A phenylalanine set in a loop, between an aspartate and a tyrosine, is the most distinctive residue of this site on the DUF1036 domain-containing protein from a Myxococcales bacterium. The binder designed against it is an 87-residue minibinder. All structures and binding outcomes described here are predictions, with no experimental measurement behind them.

Target sequence: MPTHSLSSLFGAAAFFAFASVACGGSTSAPLSQATDDDAGTPAATDAASPTPSVDGATLPTPTTIDAAPGKPQPDMRLDPIEVGRAWTYNVKVLGFYPSCENGVHTATALSTSQKAGKTAHTVQSLCKNAGTYDYSVDNDRVYFHYLGAWRLSTDEPVQAGHKWSDDFYDYVWQDAGKVTVAAGTFDDCWKAKRDAAYESSITFCRGVGPVIWHYEDGLGNGYEAVLVSKNF

Starting binder: MRRRRRAKVEIDITLTVLKDGKVKELRERMTVEVEEEEVDEFLRQVAEEAALYAAELRMYYPSVYLEVRFKIDGGKREVVVRFPPPE

Predicted structure:
């Protein structure tokens, strides 16, 4: 009997898709829609703005300085998911949690697709044996596809005391201020903390994403992961 | 567009383990709104995931018992799933 990653239902379900659901679940019906490749048209390439430097207009008024057309805007999201971005963590298993393995593991955002009316980003789990998860991002409001529906993973506004639900658990934002991990020291960090007797939280830093993960169930099983590097 | 009726599914999960000679209980309670035509599949998925978790724990703990109790629309329908199944 192969050992599979254990349930997201008891764990950090809002922050991870449970890989074992894929083996019994049918999150994407085989013949959903004739294999449409619906890379769709996330090419809402609204950012196809022209280049900012038209020579004749060399003296931009101050009002155009911050986001000249054609210049990439800084990505200051709390969870800046984008295909090709990767986060590398040092993972520590707590008790019995076979979805994860101790050591250094990388989670990469692999691809996008259309799923249940949203653009899904498929992201590898930082837990080696958990596979991939689907996220849909709307600035700092991030959804996670789990048990047949998009569930609210993190919500806006990002401010101390703001509460939300992923349909299974309640969460609150806590201001984490400045956070130092192996990957660096980051400002403007926020902890999404589950309202539960057992510690379950993710600390996000603006422009970086998750820097600390902690999950522990009432039996002492779970994991902790700390960011050691990122590629963006 | 289409009127879609949503059911209110209350989920009460009790997981009981024997650890270090002591009985420990993990209890989770949640309420989820589900499209009415999807309720049966949702119940199956929740119960299956919980049972898989319990089965994995039995590889580590000597005794593991699970009960998942579903209460739909304030009790119009009630479903109980146990692992291991009753004899």
């Amino acid at each position: 009997m192969p050992t599979h990653s254990l349930s997201s239902l008891f764990g950090a379900a809002a922050f991870f898709a449970f890989a074992s659901v894929a083996c019994g679940g049918s999150t994407s019906a085989p013949l959903s829609q004739a294999t449409d490749d619906d890379a769709g048209t996330p090419a809402a390439t609204d950012a196809a703005s022209p280049t900012p430097s038209v020579d004749g207009a060399t003296l931009p008024t101050p009002t155009t300085i911050d986001a000249a057309p054609g210049k990439p805007q800084p990505d200051m999201r709390l969870d800046p998911i984008e295909v090709g971005r990767a986060w590398t963590y040092n993972v520590k298993v707590l008790g019995f949690y076979p979805s994860c393995e101790n050591g250094v593991h990388t989670a990469t955002a692999l691809s996008t697709s259309q799923k249940a009316g949203k653009t899904a980003h498929t992201v590898q789990s930082l837990c080696k044996n958990a596979g991939t998860y689907d996220y849909s991002v709307d600035n700092d409001r991030v959804y996670f596809h789990y048990l047949g529906a998009w569930r609210l993973s993190t919500d806006e506004p990002v401010q101390a005391g703001h509460k939300w639900s992923d349909d299974f658990y309640d969460y609150v934002w806590q201001d984490a201020g400045k956070v130092t991990v192996a990957a660096g020291t980051f400002d403007d960090c926020w902890k999404a903390k589950r309202d539960a007797a057992y510690e379950s939280s993710i600390t996000f830093c603006r422009g970086v994403g998750p820097v600390i993960w902690h999950y522990e169930d009432g039996l002492g099983n779970g994991y902790e992961a700390v960011l050691v590097s990122k590629n963006f | 567009m289409r009127r879609r009726r949503r059911a209110k599914v209350e989920i009460d999960i009790t997981l009981t383990v024997l650890k270090d000679g002591k009985v420990k209980e993990l209890r989770e309670r949640m309420t989820v709104e589900v499209e009415e035509e999807e309720v049966d599949e949702f119940l199956r998925q929740v119960a299956e995931e919980a049972a898989l978790y319990a089965a994995e724990l039995r590889m580590y703990y000597p005794s593991v018992y699970l009960e998942v109790r579903f209460k739909i629309d304030g009790g119009k329908r009630e479903v109980v799933v146990r692992f291991p199944p009753p004899e």

That phenylalanine is target F168, met at the start by binder M30, V32 and F42. The binder's first two strands also reach target F10 and L219, while its first helix runs past target Y146, D217 and F96. Each variant is made from the template, the best design so far, and compared with it. Changes always refer to the binder.

## Variant 1: L52E

L52E, in the first helix, leaves predicted affinity about the same. The leucine only grazes target S20, and the glutamate finds no lasting partner, so there appears to be little to lose. The binder shifts, and its L57 leaves target F96. The starting design remains the template.

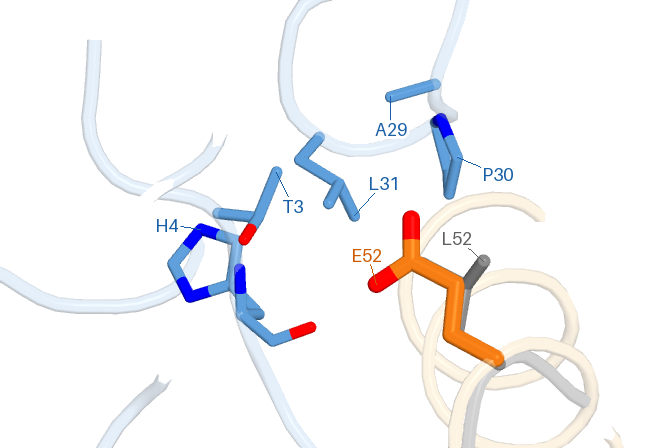
L52E near target H4, P30 and L31, with the old side chain in gray, the new in orange and target residues in blue. Only one of the repeated predictions is pictured each time, with dashes for its possible hydrogen bonds; the text goes by what most predictions agree on, which may be fewer bonds.

## Variant 2: R44S

R44S, earlier in that helix, brings neither a predicted gain nor a loss. Neither side chain holds a steady contact with the target. In the shifted pose binder E28 gains a hydrogen bond to target Y198, to no evident benefit, and the change is not kept.

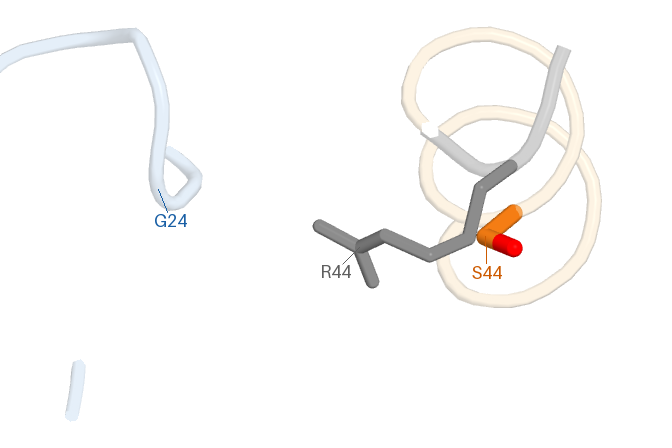
R44S, drawn with target G24.

## Variant 3: Y61Q

Y61Q, in the loop after the helix, makes a far poorer predicted binder. The tyrosine packs against target L219 and hydrogen-bonds to N221; the glutamine does neither, and binder L57 loses target F96 as the pose moves. Glutamine can form hydrogen bonds, but it probably lacks the reach and flat hydrophobic face needed to serve both partners.

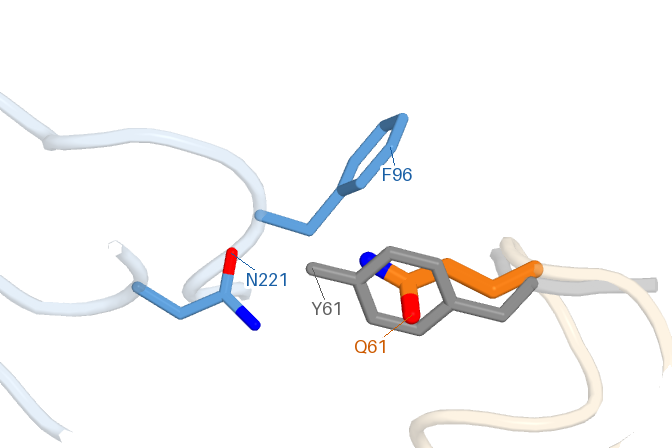
Y61Q beside target F96 and N221, with the old binder overlaid on the new pose.

## Variant 4: L52S and Y53L

With the helix changes L52S and Y53L, predicted affinity falls steeply. S52 gives up a marginal touch on target S20. L53 keeps the tyrosine's contact with target F10 and adds L6, but cannot hydrogen-bond to D217. The binder also resettles: its strands gain target F96 and N221, while V17, E28 and F42 lose target L219, Y169 and F168, respectively. This rearrangement may explain the loss, which cannot be assigned to either change alone.

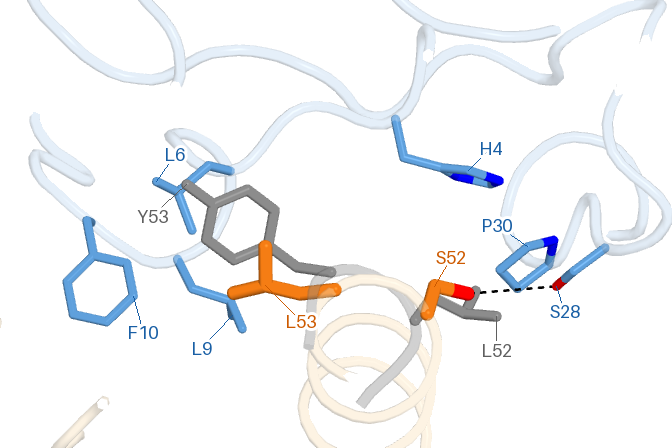
L52S and Y53L among target L6, L9, F10 and P30.

## Variant 5: K19L and Y53F

Pairing K19L in the first strand with Y53F gives a clear predicted loss. Leucine cannot replace the lysine's hydrogen bond to the backbone of target L219. F53 packs against target L6, S7 and F10 but has no hydroxyl for D217. The same binder residues as in variant 4 slip from target L219, Y169 and F168. Polar contacts may help hold the pose, though the two changes are not separated.

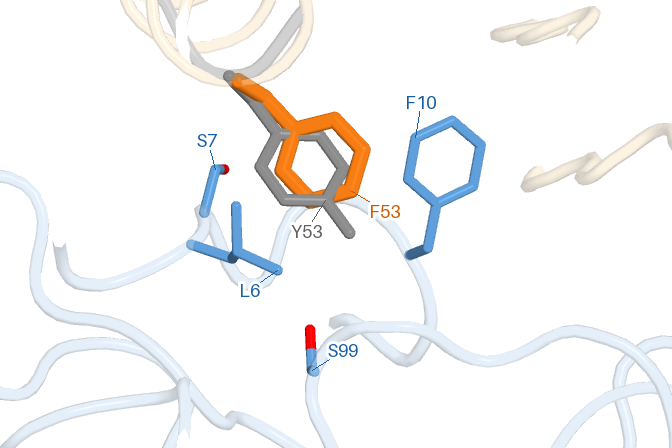
Y53F near target L6, S7 and F10.

## Variant 6: V46D and E56A

V46D and E56A, both in the helix, yield a much poorer predicted binder. Position 46 exchanges a faint contact with target L147 for one with A14. E56 lies against target F96 and P98, whereas alanine just brushes F96. Binder F42 also loses target F168, and Y53 its bond to D217. Either the shortened side chain or the charge placed at a formerly hydrophobic position could be responsible.

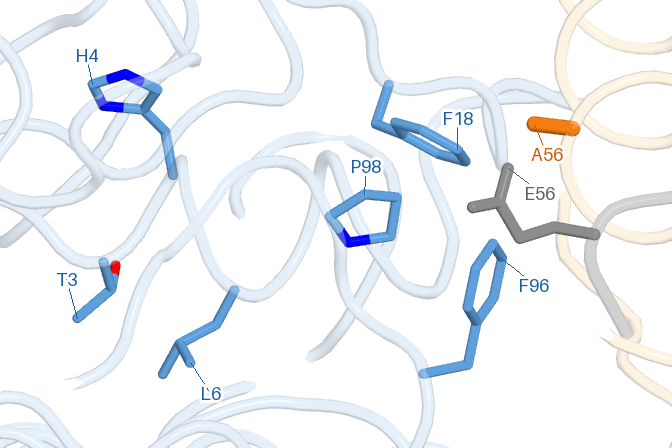
E56A with target F96 and P98, among other neighbours.

## Variant 7: L26I and M30A

Predicted affinity rises with L26I and M30A, both in the second strand. In a shifted pose, position 26 moves from target F10 and G218 to G218 and L219, and A30 still packs against target F168 despite its size. Isoleucine branches close to the backbone, which suits a strand, and alanine may let the aromatic ring sit closer. Neither can be credited alone, and both are carried into the new template.

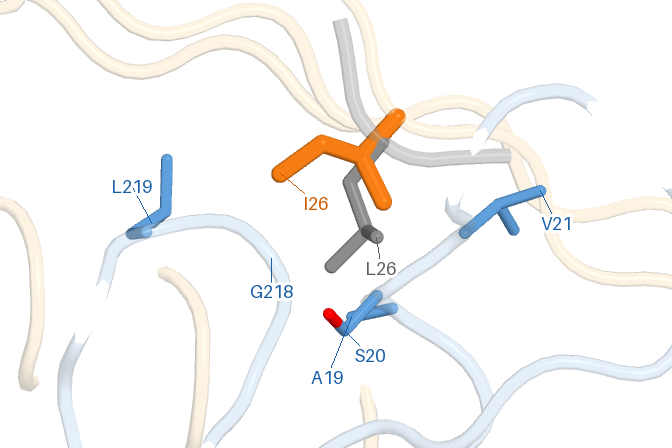
L26I beside target V21, G218 and L219.

## Variant 8: I26V and Y53K

I26V with Y53K leaves predicted binding essentially unchanged. Valine keeps target L219 and trades G218 for V21. Y53, which in this template packs against target L6, P30 and L31 and bonds to D217, becomes a lysine with no stable contact. The tyrosine's hydrogen bond therefore seems dispensable here, unless the valine compensates. The template stands.

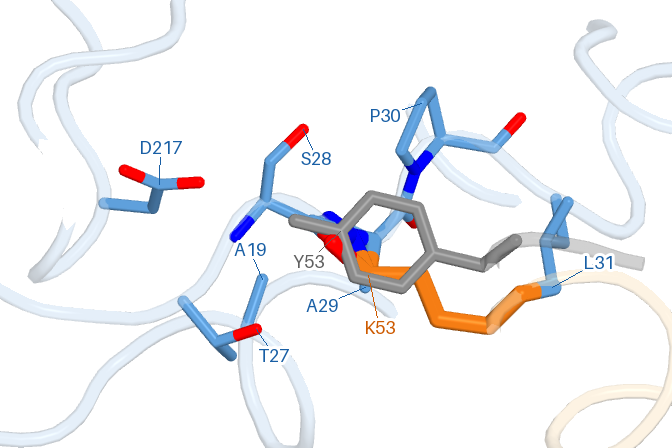
Y53K near target P30, L31 and D217.

## Variant 9: I13T

I13T, in the first strand, produces a better predicted binder. The isoleucine hardly reaches target L31; after a shift in pose, the threonine packs against target F10. Threonine keeps the branched shape that strands favor, and its smaller size may help the binder settle against this ring. The change joins L26I and M30A in the template.

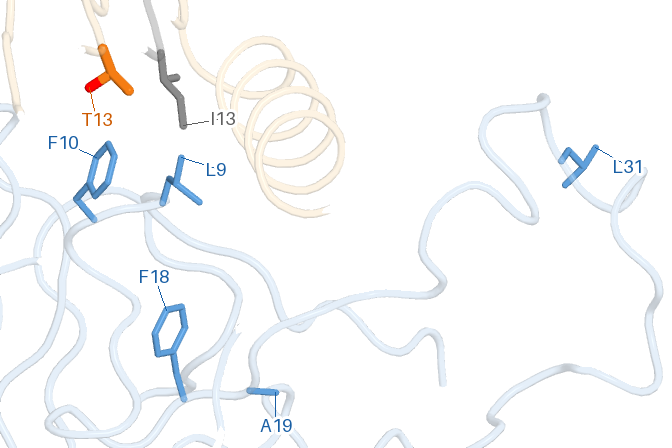
I13T with target L9, F10 and L31.

## Variant 10: Y60K

Y60K, at the end of the helix, has no appreciable effect on predicted affinity. Lysine packs against target F96 as the tyrosine does, presumably through its hydrocarbon stem, so a ring seems unnecessary. Binder Y53 picks up target F16 as the pose adjusts. The template keeps Y60.

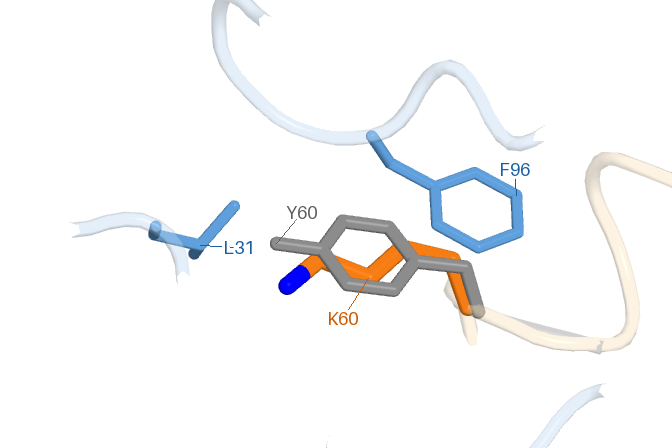
Y60K next to target F96 and L31.

## Variant 11: E48R

Reversing a charge on the helix with E48R leaves predicted affinity level. The glutamate makes only glancing contact with target C23, and the arginine has no steady partner. The position appears too peripheral for its charge to matter, and the change is dropped.

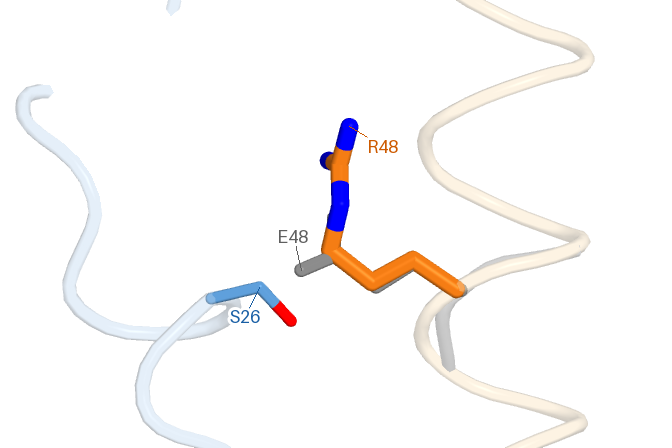
E48R, drawn with target S26.

## Variant 12: I26T

I26T makes a poorer predicted binder. Threonine gains a hydrogen bond to target Y198 but gives up the packing against G218 and L219. Binder K19 and L57 also lose their hold on L219, although L15 moves onto it. Since the similarly sized valine is tolerated in variant 8, albeit alongside another change, polarity is a likelier cause than size.

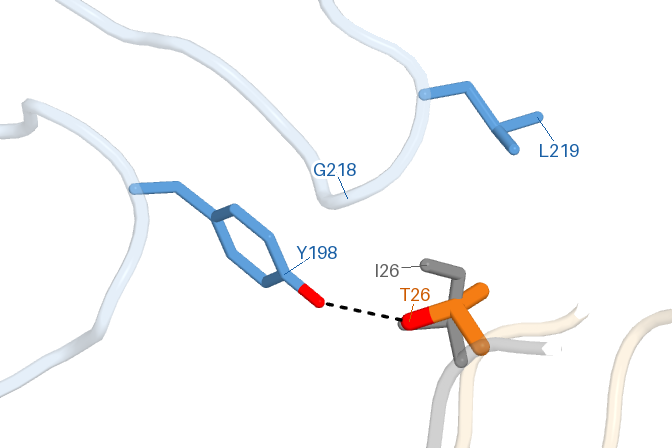
I26T among target Y198, G218 and L219.

## Variant 13: Y53R

Y53R is about as good a predicted binder as the template. The tyrosine, which now rests against target S7 and S8, gives way to an arginine that forms a salt bridge with target D217 in a shifted pose. The charge pair may merely offset the lost packing, and it is not carried forward.

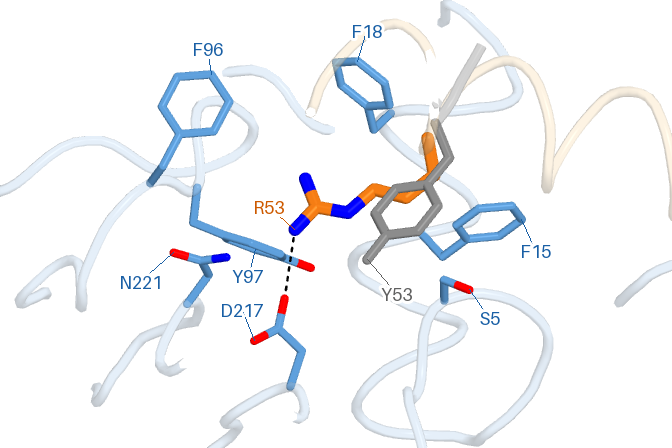
Y53R with target F96, D217 and N221, among others.

## Variant 14: V23P

Predicted affinity holds steady with V23P, in the second strand. Neither residue engages the target consistently. Proline can disrupt a strand, and binder L57 does lose target L219, but no overall cost appears. The template is unchanged.

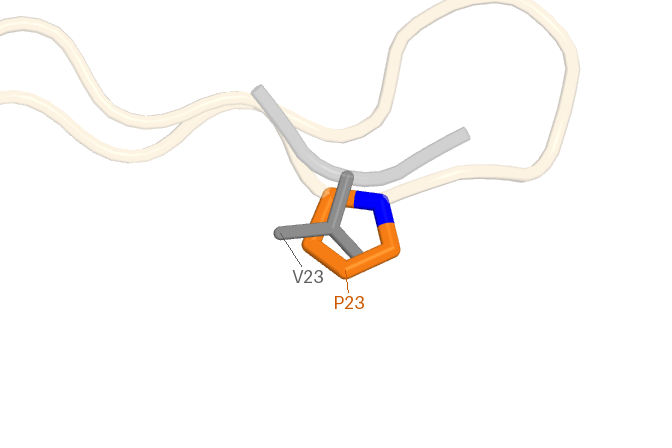
V23P, with no target residue close enough to be drawn.

## Variant 15: V32A

V32A, further along that strand, brings a large predicted loss. Alanine still packs against target D167 and F168, and new backbone hydrogen bonds join A32 to D167 and binder T31 to F168. In the shifted pose, binder L15 gains target L219 and Y53 gains F10, while E28 loses Y169. These contacts do not readily explain so large a fall; valine's bulk may support the strand or fill space beside the target loop.

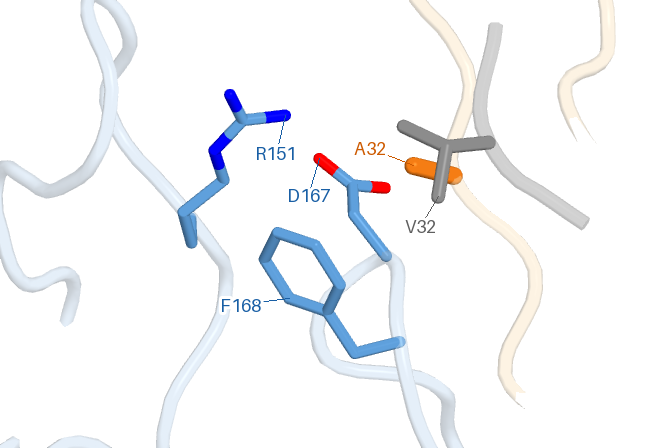
V32A beside target R151, D167 and F168.

## Variant 16: E56Q and Y60K

Combining E56Q and Y60K makes little difference to predicted binding. Q56 keeps target P98 but releases F96, which is still covered by K60 and now also by binder M59. The negative charge at position 56 seems unnecessary for this nonpolar patch. Neither change is kept.

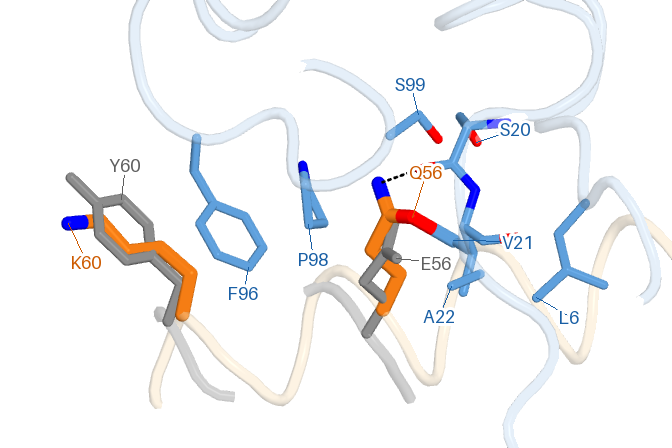
E56Q and Y60K near target F96, P98 and S99.

## Variant 17: Y60H

With Y60H, predicted affinity again stays where it is. The smaller histidine ring packs against target F96 just as the tyrosine does, consistent with a contact that demands no particular shape. The template is retained.

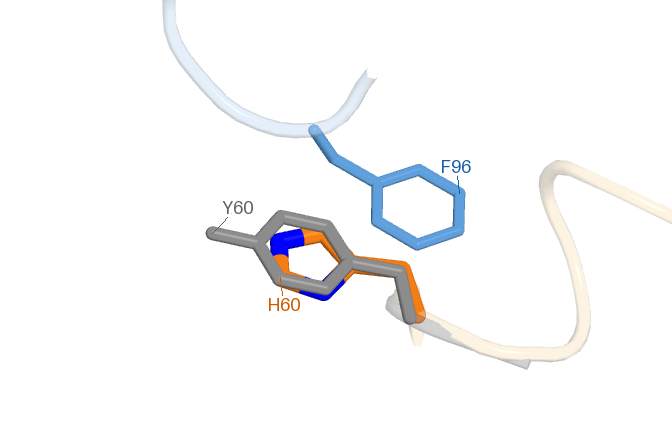
Y60H against target F96.

## Variant 18: E56K and Y60E

E56K with Y60E gives no distinct predicted gain or loss. In a shifted pose, K56 keeps target F96 and P98 and adds F18, while E60 stays on F96. Both charges are accepted, probably because the side chains touch the target with their stems and leave their tips in solvent.

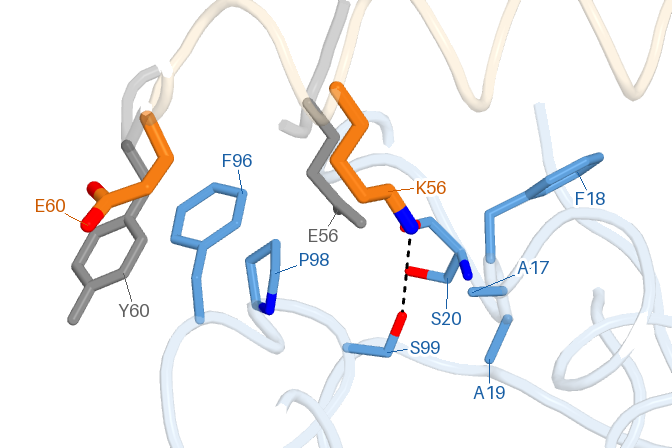
E56K and Y60E with target F18, F96 and P98.

## The final design

The best design overall is variant 9, which carries I13T, L26I and M30A. It is a far better predicted binder than the starting design, and its interface is modelled with confidence.

Final binder: MRRRRRAKVEIDTTLTVLKDGKVKEIRERATVEVEEEEVDEFLRQVAEEAALYAAELRMYYPSVYLEVRFKIDGGKREVVVRFPPPE

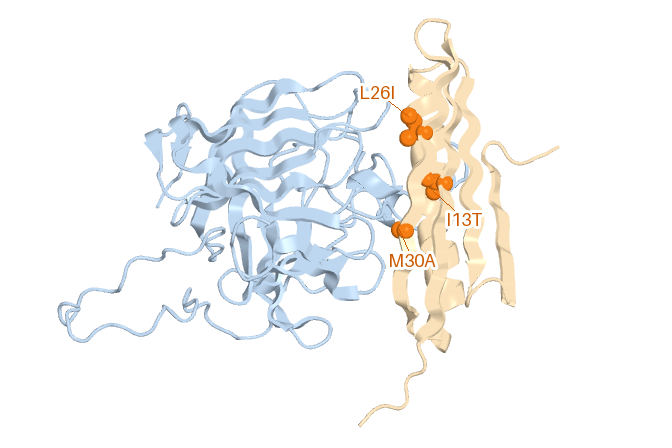
The final complex, with the target in pale blue, the binder in pale orange and the side chains that differ from the start as orange spheres.

## What the target asks of a binder

The predictions favor hydrophobic cover around target L219, supplied by binder V17, I26, L57 and Y61, with hydrogen bonds from K19 to the L219 backbone and from Y61 to target N221. Position 61 is best left as tyrosine, and position 26 as a branched, nonpolar residue. At target D167 and F168 they favor valine at binder position 32, with alanine sufficient at 30 in the company of I26. Target F10 is met by binder I11 and the small, branched T13.

Binder E28 hydrogen-bonds to target Y169, and E49 to target Y146 and the V21 backbone, while F42 and Q45 pack against target L147. None of these is varied, so their importance is untested.

Other positions allow more freedom. Target F96 and P98 accept long side chains of either charge at binder positions 56 and 60, and histidine also serves at 60. Position 53 tolerates arginine, or lysine alongside I26V, whereas both variants placing a purely hydrophobic residue there, each with a second change, are poorer predicted binders. The single changes at 23, 44, 48 and 52 make little difference.

The predictions argue against glutamine at 61, threonine at 26, alanine at 32, and the pairing of V46D with E56A. A new hydrogen bond or salt bridge does not by itself bring a predicted gain on this target, which appears to reward well-fitted packing more.